Antibody Fv replacements against an ArsR family regulator

The target was an ArsR family transcriptional regulator from unclassified Candidatus Bathyarchaeota.

Target sequence: MRTPLHTAIVELLAKNPSGLTDVEIYEKLKEQYEELSFNQLMKILLKLEINGIVRVTRYQKDTLKVELLTE

Starting Fv, numbered sequentially along each chain: VH: EVQLVQSGAEVKKPGESLKISCKGSGYTYPLYVIGWVRQMPGKGLEWMGDILIIKSSTYYSEKFKVQVTISADKSISTAYLQWSSLKASDTAMYYCARIGYKGGNRGWYWGQGTLVTVSS VL: DIVMTQTPLSLSVTPGQPASISCRSSQSLVEDDGKTYLHWYLQKPGQSPQLLIYEVSNRYEGVPDRFSGSGSGTDFTLKISRVEAEDVGVYYCMQDLRNPTTFGQGTKVEIK

Co-folded model of the target and the binder:
Amino acid sequence: MRTPLHTAIVELLAKNPSGLTDVEIYEKLKEQYEELSFNQLMKILLKLEINGIVRVTRYQKDTLKVELLTE
Amino acid sequence: EVQLVQSGAEVKKPGESLKISCKGSGYTYPLYVIGWVRQMPGKGLEWMGDILIIKSSTYYSEKFKVQVTISADKSISTAYLQWSSLKASDTAMYYCARIGYKGGNRGWYWGQGTLVTVSS
Amino acid sequence: DIVMTQTPLSLSVTPGQPASISCRSSQSLVEDDGKTYLHWYLQKPGQSPQLLIYEVSNRYEGVPDRFSGSGSGTDFTLKISRVEAEDVGVYYCMQDLRNPTTFGQGTKVEIK
């Protein structure tokens, strides 16, 4: 039985309170979710950001830093 | 399929303003970075700057930062390149591109280009 | 800014013969993740640039195996083992490790 992907992202970010890059999230989740595409991850991160669950900021050129919002 | 569609060719006179567009389709654009590249006639490629659409977070090449404005409308997944006063030296092909080689993405995905001609 | 220097700037090749293009960066293009942010694009006449090789040596999908990339650190090479008519255009190396993204000057490849 596999945790829903959006829940797995939130749990991963909770374990990493300083945040993770979108690439780091993708690489860690690919271990359990082999069919995961980067575009699918982007769609989920957008939903989480719009709903105020995470904060997305620009880290470098095209890399995003993602932090869980604790409010 | 992902596509970037740019606005059509422009013929302008010196001193006129211009705003050209780059609209994404087929995926959620606001979290992607869109870059702008100039190619003067017979010349190479020059990166002008880019924007993270959802935050309107921009980087400009030092050469271009006072010459153009890069902006976005996240509600329609569109990036813009804008001049307040065109010069004949602005005559060029302008490309937009989705930037990235991360997470299995395999390079920049380019729009078709917008030809801008500025002449008296 | 990371300066990208290509040589030669122009190359005239007999069909079926090899071609080699050099690209040198003013700084290392290797990031902490071990990846090297050097890529090769081809711009065919009248077209947008198209990706050939990403991260030094990886051929993009659909790119013929006559194209190969190599190099490390600051010195990189694109090779075409047998140039065909469809390979005509301008080849660019590009770094996207740091802003500003920079391109080499381009190498125009023509058929003799």
């Amino acid at each position: 039985m596999r945790t829903p992907l959006h829940t797995a992202i939130v749990e991963l970010l909770a374990k990493n309170p300083s945040g993770l890059t979108d690439v780091e999230i993708y690489e860690k989740l690919k271990e359990q979710y082999e069919e995961l595409s980067f575009n699918q991850l982007m769609k989920i991160l957008l939903k989480l950001e719009i709903n105020g669950i995470v904060r997305v900021t620009r880290y470098q050129k095209d890399t995003l830093k993602v932090e869980l919002l604790t409010e | 399929e992902v596509q970037l569609v740019q606005s059509g060719a422009e013929v302008k006179k010196p001193g006129e303003s211009l705003k050209i567009s780059c609209k994404g389709s087929g995926y959620t654009y606001p979290l992607y970075v869109i870059g702008w590249v100039r190619q003067m006639p017979g010349k190479g490629l020059e990166w002008m700057g880019d924007i993270l659409i959802i935050k309107s977070s921009t980087y400009y090449s030092e050469k271009f930062k006072v010459q153009v404005t890069i902006s976005a409308d996240k509600s329609i997944s569109t990036a813009y390149l804008q001049w307040s006063s065109l010069k004949a030296s602005d005559t060029a092909m302008y490309y937009c591109a989705r930037i990235g080689y991360k997470g299995g993405n395999r390079g920049w995905y380019w729009g078709q280009g917008t030809l801008v001609t500025v002449s008296s | 800014d990371i300066v990208m220097t290509q040589t030669p700037l122009s190359l005239s090749v007999t069909p079926g013969q090899p071609a080699s293009i050099s690209c040198r960066s003013s700084q290392s293009l290797v990031e902490d993740d071990g990846k090297t942010y050097l890529h090769w694009y081809l711009q065919k006449p009248g077209q947008s640039p198209q990706l050939l090789i990403y991260e030094v040596s990886n051929r993009y999908e659909g790119v013929p195996d006559r194209f190969s990339g190599s190099g490390s650190g600051t010195d990189f090479t694109l090779k075409i083992s047998r140039v065909e008519a469809e390979d005509v255009g301008v080849y660019y190396c590009m770094q996207d490790l740091r802003n500003p993204t920079t391109f080499g000057q381009g190498t125009k490849v023509e058929i003799k």

All structures and binding calls here were predicted, not measured.

Round 1 tried VH K55Y + VH I99K + VL E31R. VH K55 had formed a salt bridge with target E49, while VH I99 and VL E31 grazed target D62 and Q60, respectively. Predicted binding weakened relative to the start, which remained the working design. No reliable pose emerged, so the loss of the E49 pairing was only a possible cause.

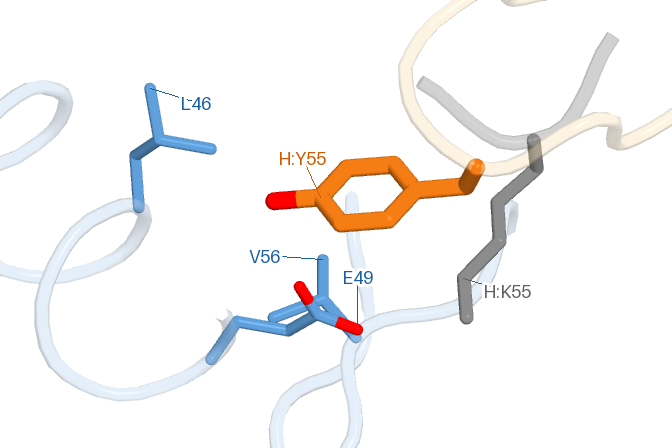
VH K55Y near target L46, E49 and V56, with the old side chain gray, the new one orange and target residues blue. Each close-up shows one of several predicted models, with close polar atoms joined by dashes; the text counts only contacts that most of the models share.

Round 2 combined VH Y27D + VH Y101G + VH G103P + VL L97F. VH Y27 had no lasting contact, VH Y101 hydrogen-bonded through its backbone to target D62, VH G103 brushed target F38, and VL L97 brushed target K61. Bearing these replacements, the Fv was predicted to bind far more strongly and became the working design. VH D27 formed a salt bridge with target K43, and VH P103 lay against target Y26 and F38, while the other two made only marginal contact. Charge pairing and a rigid ring against aromatics may both have helped, but neither was isolated.

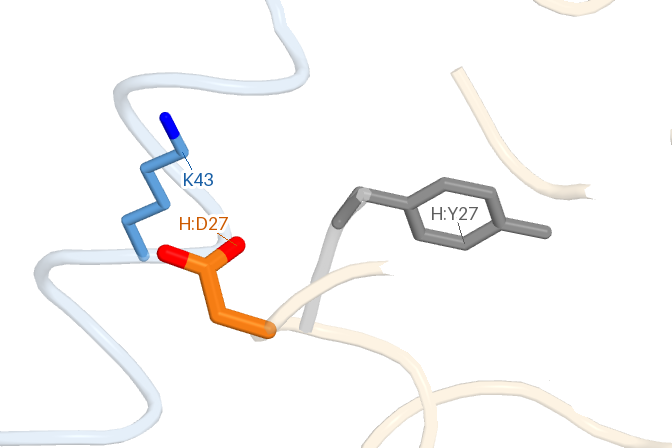
VH Y27D beside target K43.

Round 3 tried VH T28H + VH L31W + VH T58D + VH K102L. VH T28 had contacted target N39, M42 and K43, and VH T58 grazed target R58. VH L31 sat in the target's hydrophobic patch of M42, L45, L46, V56 and L64. VH K102 paired with target D22 and contacted target F38 and D62. Predicted binding went sharply downward. With no dependable pose, crowding by tryptophan and loss of the lysine's charge were only suspects.

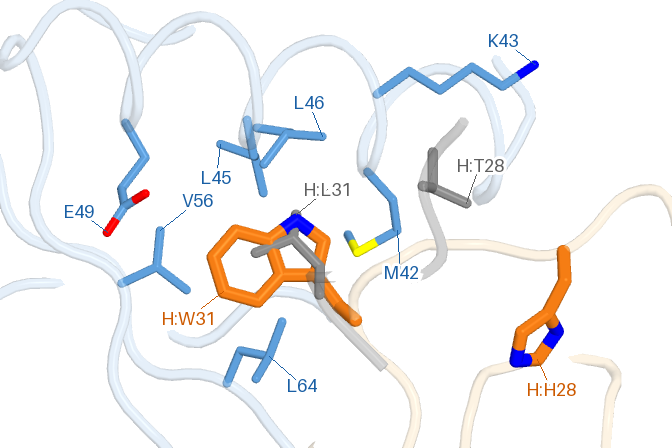
VH L31W + VH T28H near target M42, K43, L46 and V56.

Round 4 made VH D50R, replacing a salt-bridge partner of target R58. The predicted binding call was much weaker than for the working design. The complex could not be modelled confidently, plausibly because an attraction had become a repulsion between arginines.

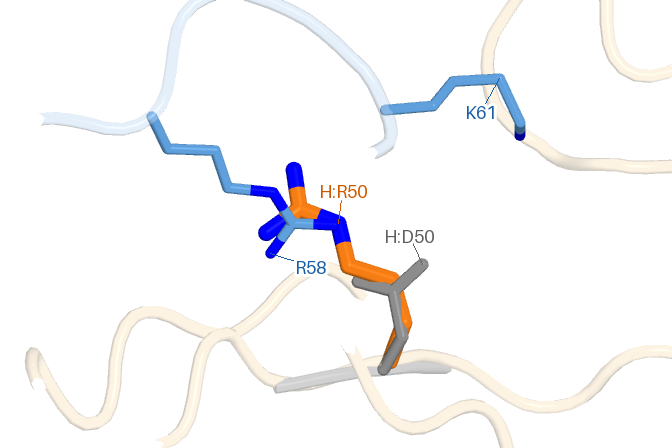
VH D50R laid onto the earlier pose, with target R58 and K61.

Round 5 made VH I53P, at a position without steady target contact. With this replacement, the Fv was expected to bind more strongly, and it was carried forward. Proline made no steady contact either, so contacts did not explain the gain. It may have stiffened CDR-H2 in a useful shape.

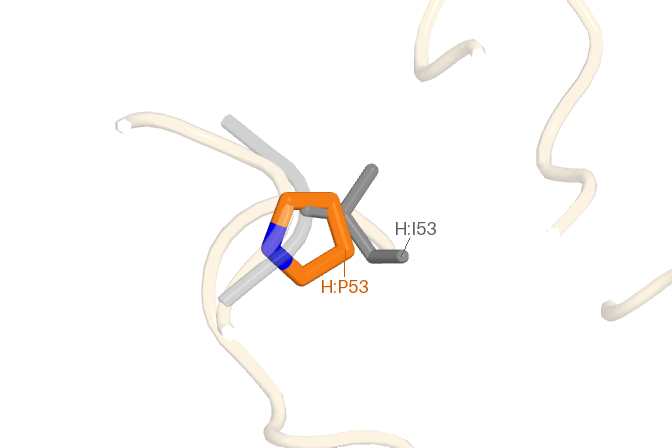
VH I53P, with no target residue close enough to draw.

Round 6 tried VL N99D, where the asparagine had hydrogen-bonded to target K61. Computed binding showed no clear movement, and the replacement was not kept. The aspartate rested against that lysine without a salt bridge, perhaps an even trade.

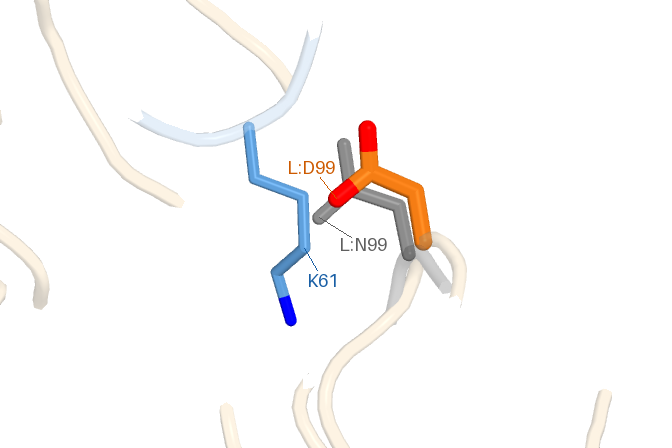
VL N99D beside target K61.

Round 7 tried VL R98E, where the backbone had hydrogen-bonded to target K61. Predicted binding was about unchanged relative to the working design, so the arginine stayed. Glutamate only skimmed the lysine, suggesting that neither this bond nor the charge here mattered much.

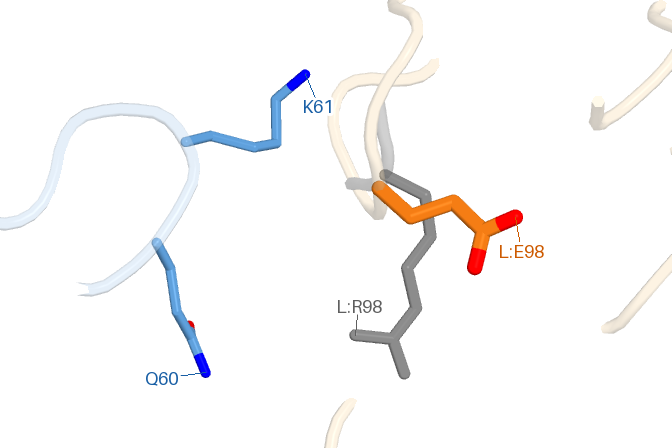
VL R98E near target Q60 and K61.

Round 8 combined VH D27Y + VH T58I + VL N99D. VH D27 had rested against target K43, VH T58 grazed target R58, and VL N99 hydrogen-bonded to target K61. Bearing all three, the Fv was predicted to bind more strongly and became the working design. VL D99 now formed a salt bridge with target K61, VH I58 remained peripheral, and the restored VH Y27 had no stable contact. VH Y32 took over a hydrogen bond to target N39 from VH T28, whose packing moved from target K43 to L46. The bridge may have helped, but VL N99D alone had been neutral, so the credit belonged to the set.

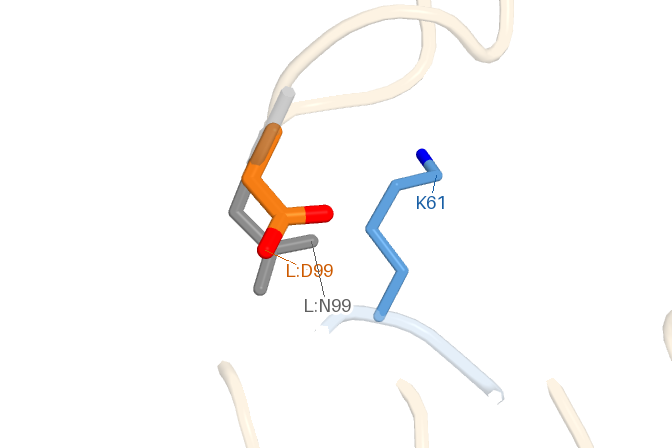
VL N99D with target K61.

Round 9 made VH L52N, where leucine had lain against target R58 and L64. The direction of predicted binding was steeply downward, and no trustworthy pose was found. A polar amide was probably a poor partner for leucine and the aliphatic stem of arginine.

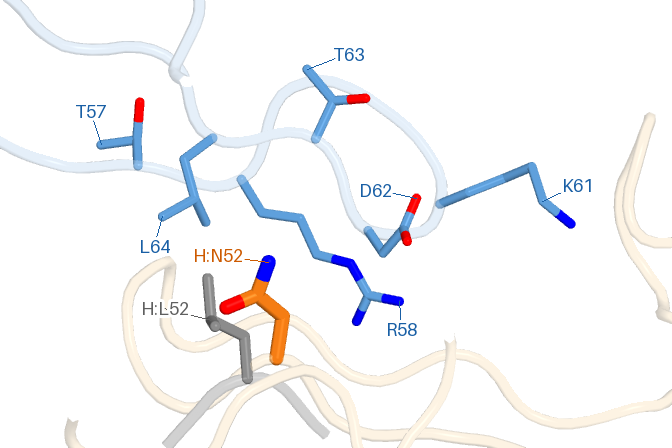
VH L52N laid onto the earlier pose, near target R58 and L64.

Round 10 tried VH L31I + VH S57I + VH N105D + VL F97S. VH L31 had occupied the hydrophobic patch, the VH S57 backbone hydrogen-bonded to target R58, VH N105 hydrogen-bonded to target N39, and VL F97 brushed target K61. Modelled binding weakened greatly relative to the working design. VH I31 kept the same partners, but both hydrogen bonds and the light contact disappeared. Those losses may have contributed, although VH T28 gained bonds to target N39.

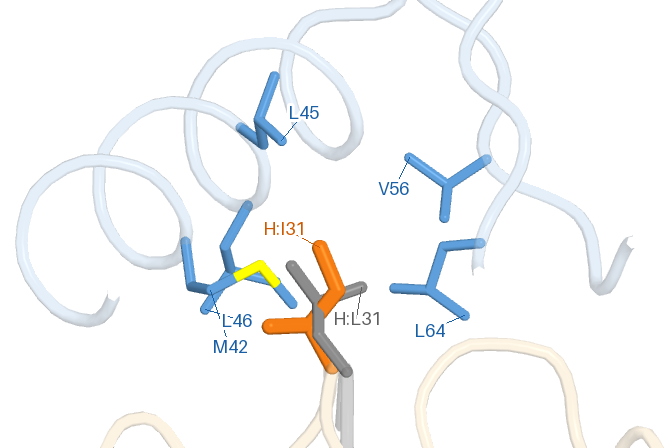
VH L31I among target M42, L45, L46, V56 and L64.

Round 11 tried VH L31F + VH Y32V + VH I58E + VH Y59E. VH L31 had covered the patch, VH Y32 contacted target N39 and M42, and VH Y59 leaned on target R58, which VH I58 grazed. With these replacements, the Fv was predicted to bind far less strongly. It took a different pose, with VH F31 missing target L45, VH V32 disengaged, and VH E59 at target S37 and N39. Removing both tyrosines may have undermined the original orientation.

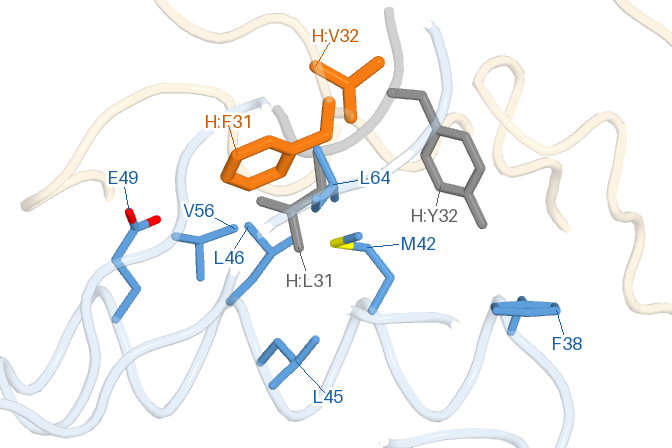
VH L31F + VH Y32V near target F38, M42, L45 and L46.

Round 12 combined VH D50E + VH S57R + VH K102Q. The first two positions had held target R58, and the lysine had paired with target D22. Computed binding headed sharply downward. The pose shifted, with VH E50 pairing with target K61 instead, VH R57 scarcely reaching target R58, and VH Q102 keeping only target F38. Losing both original salt bridges likely outweighed the new contacts.

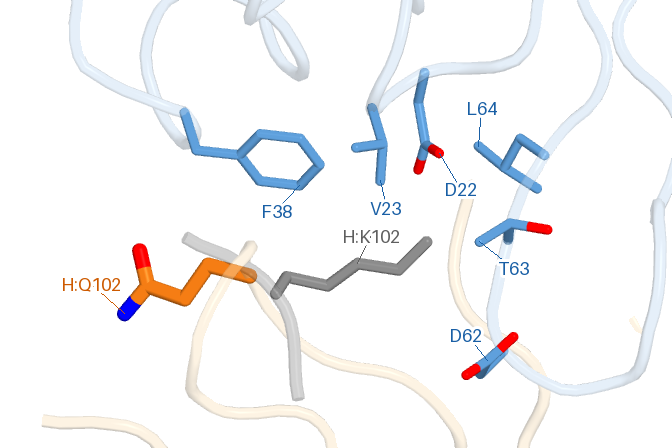
VH K102Q near target D22, F38 and D62.

Round 13 tried VH T28S + VH V33F + VH L52N + VH I58T. VH T28 had touched target M42 and L46, VH V33 target R58 and D62, and VH L52 target R58 and L64, while VH I58 grazed target R58. The predicted call fell far below the working design. No convincing pose resulted. VH L52N had done the same alone, so the other replacements could not be judged.

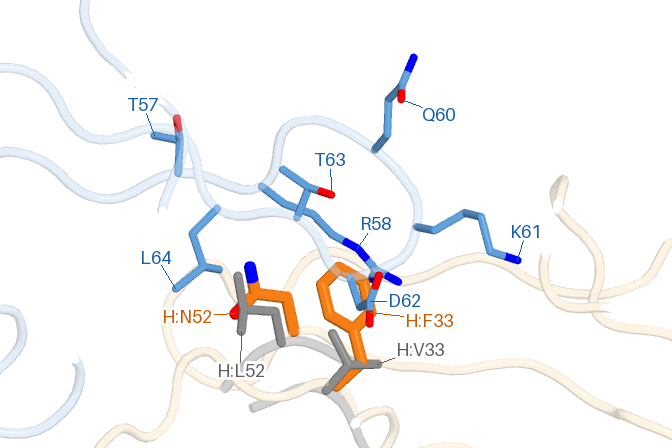
VH V33F + VH L52N laid onto the earlier pose, near target R58, D62 and L64.

Round 14 made VH K102S. Besides pairing with target D22, the lysine had packed against target F38 and D62 and hydrogen-bonded to the latter's backbone. Bearing serine, the Fv was expected to bind less strongly. Only target F38 remained in contact with this position. VH R106 moved in to pair with target D62, apparently without making up for the lysine's reach and charge.

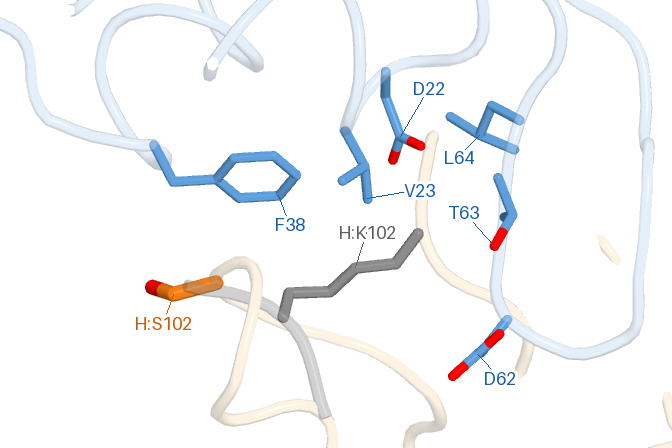
VH K102S near target D22, F38 and D62.

Round 15 tried VH T28L + VH Y32W + VH I54E + VH I58D. VH T28 had touched target M42 and L46, and VH Y32 target N39 and M42. VH I54 skimmed target L46, E49 and V56, and VH I58 skimmed target R58. Predicted binding moved steeply downward. VH L28 added contact with target K43 and VH W32 with target F38, but the tyrosine's hydrogen bond was gone and VH E54 sat close to target E49. That loss and repulsion between the acids were plausible causes.

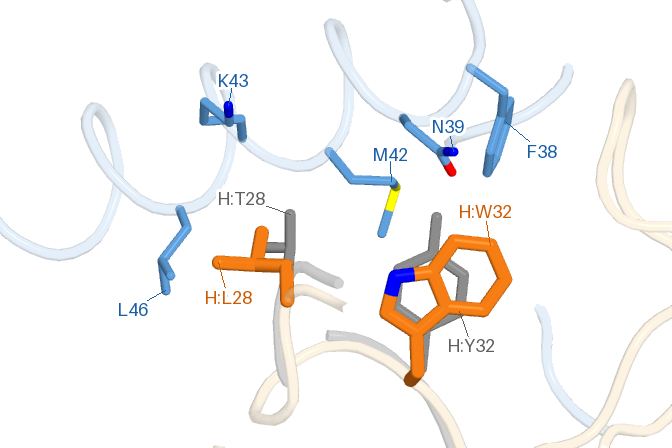
VH T28L + VH Y32W near target F38, N39, M42, K43 and L46.

Round 16 made VH L31V, in the hydrophobic patch. Computed binding weakened relative to the working design. Valine kept target M42 and L46 but lost target L45, V56 and L64, suggesting it was too short to span the site.

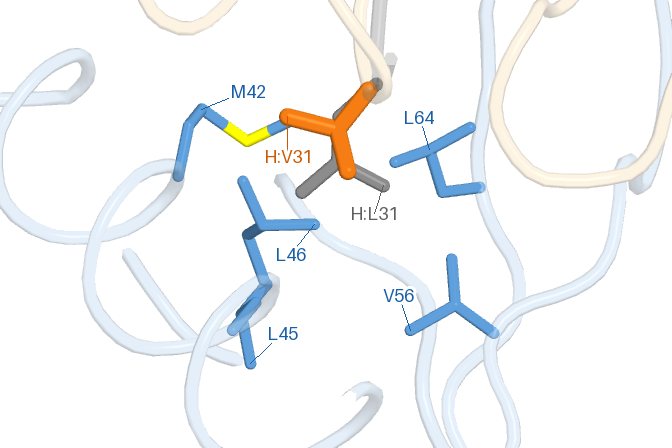
VH L31V with target M42, L45, L46, V56 and L64.

Round 17 made VH P103Y, where proline had rested on target Y26 and F38. With tyrosine, the Fv was predicted to bind less strongly. It kept both partners and added target V23 and E27, so contacts did not explain the drop. Proline's restraint on the loop may have mattered more than extra surface.

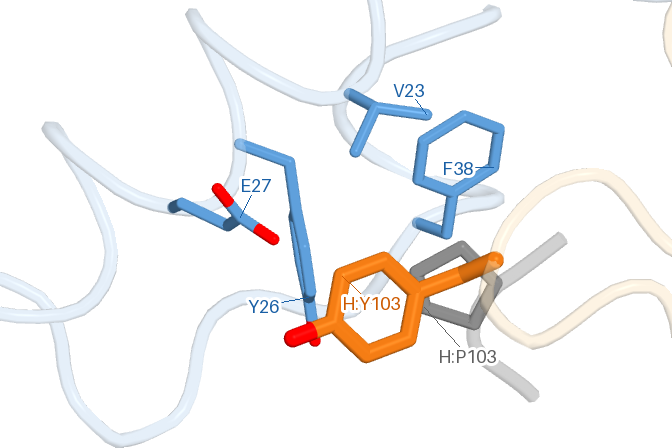
VH P103Y with target V23, Y26, E27 and F38.

The best design overall came from round 8 and was predicted to bind far better than the start, with a confidently modelled interface. It carried VH I53P + VH T58I + VH Y101G + VH G103P + VL L97F + VL N99D.

Final sequence: VH: EVQLVQSGAEVKKPGESLKISCKGSGYTYPLYVIGWVRQMPGKGLEWMGDILPIKSSIYYSEKFKVQVTISADKSISTAYLQWSSLKASDTAMYYCARIGGKPGNRGWYWGQGTLVTVSS VL: DIVMTQTPLSLSVTPGQPASISCRSSQSLVEDDGKTYLHWYLQKPGQSPQLLIYEVSNRYEGVPDRFSGSGSGTDFTLKISRVEAEDVGVYYCMQDFRDPTTFGQGTKVEIK

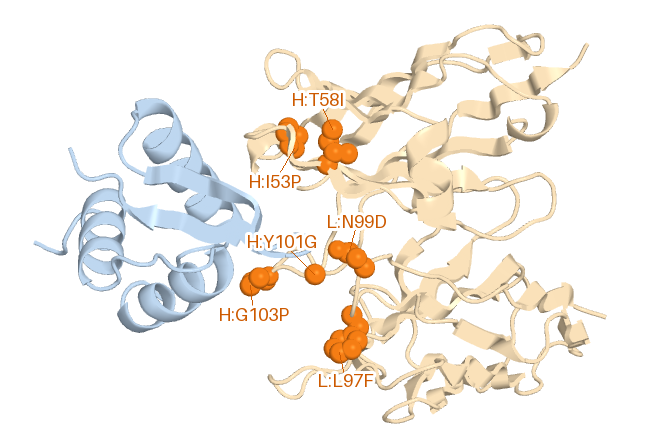
The final complex, with the target pale blue, the binder pale orange and side chains that differ from the start as orange spheres.

For this target, the predictions favored leucine at VH 31 across the hydrophobic patch, aspartate at VH 50 and leucine at VH 52 around target R58, and lysine at VH 102 reaching target D22 and D62. They also favored prolines at VH 53 and VH 103, possibly for loop shape. Single replacements supported each of these choices. Evidence was less direct for VH K55 opposite target E49, VL D99 opposite target K61, and hydrogen bonds from VH Y32 and VH N105 to target N39.

The predictions disfavored a positive charge at VH 50, a polar residue at VH 52, and shorter side chains at VH 31 or VH 102. Aromatics at VH 31 and an acid near target E49 also looked risky, though they were only tried alongside other replacements.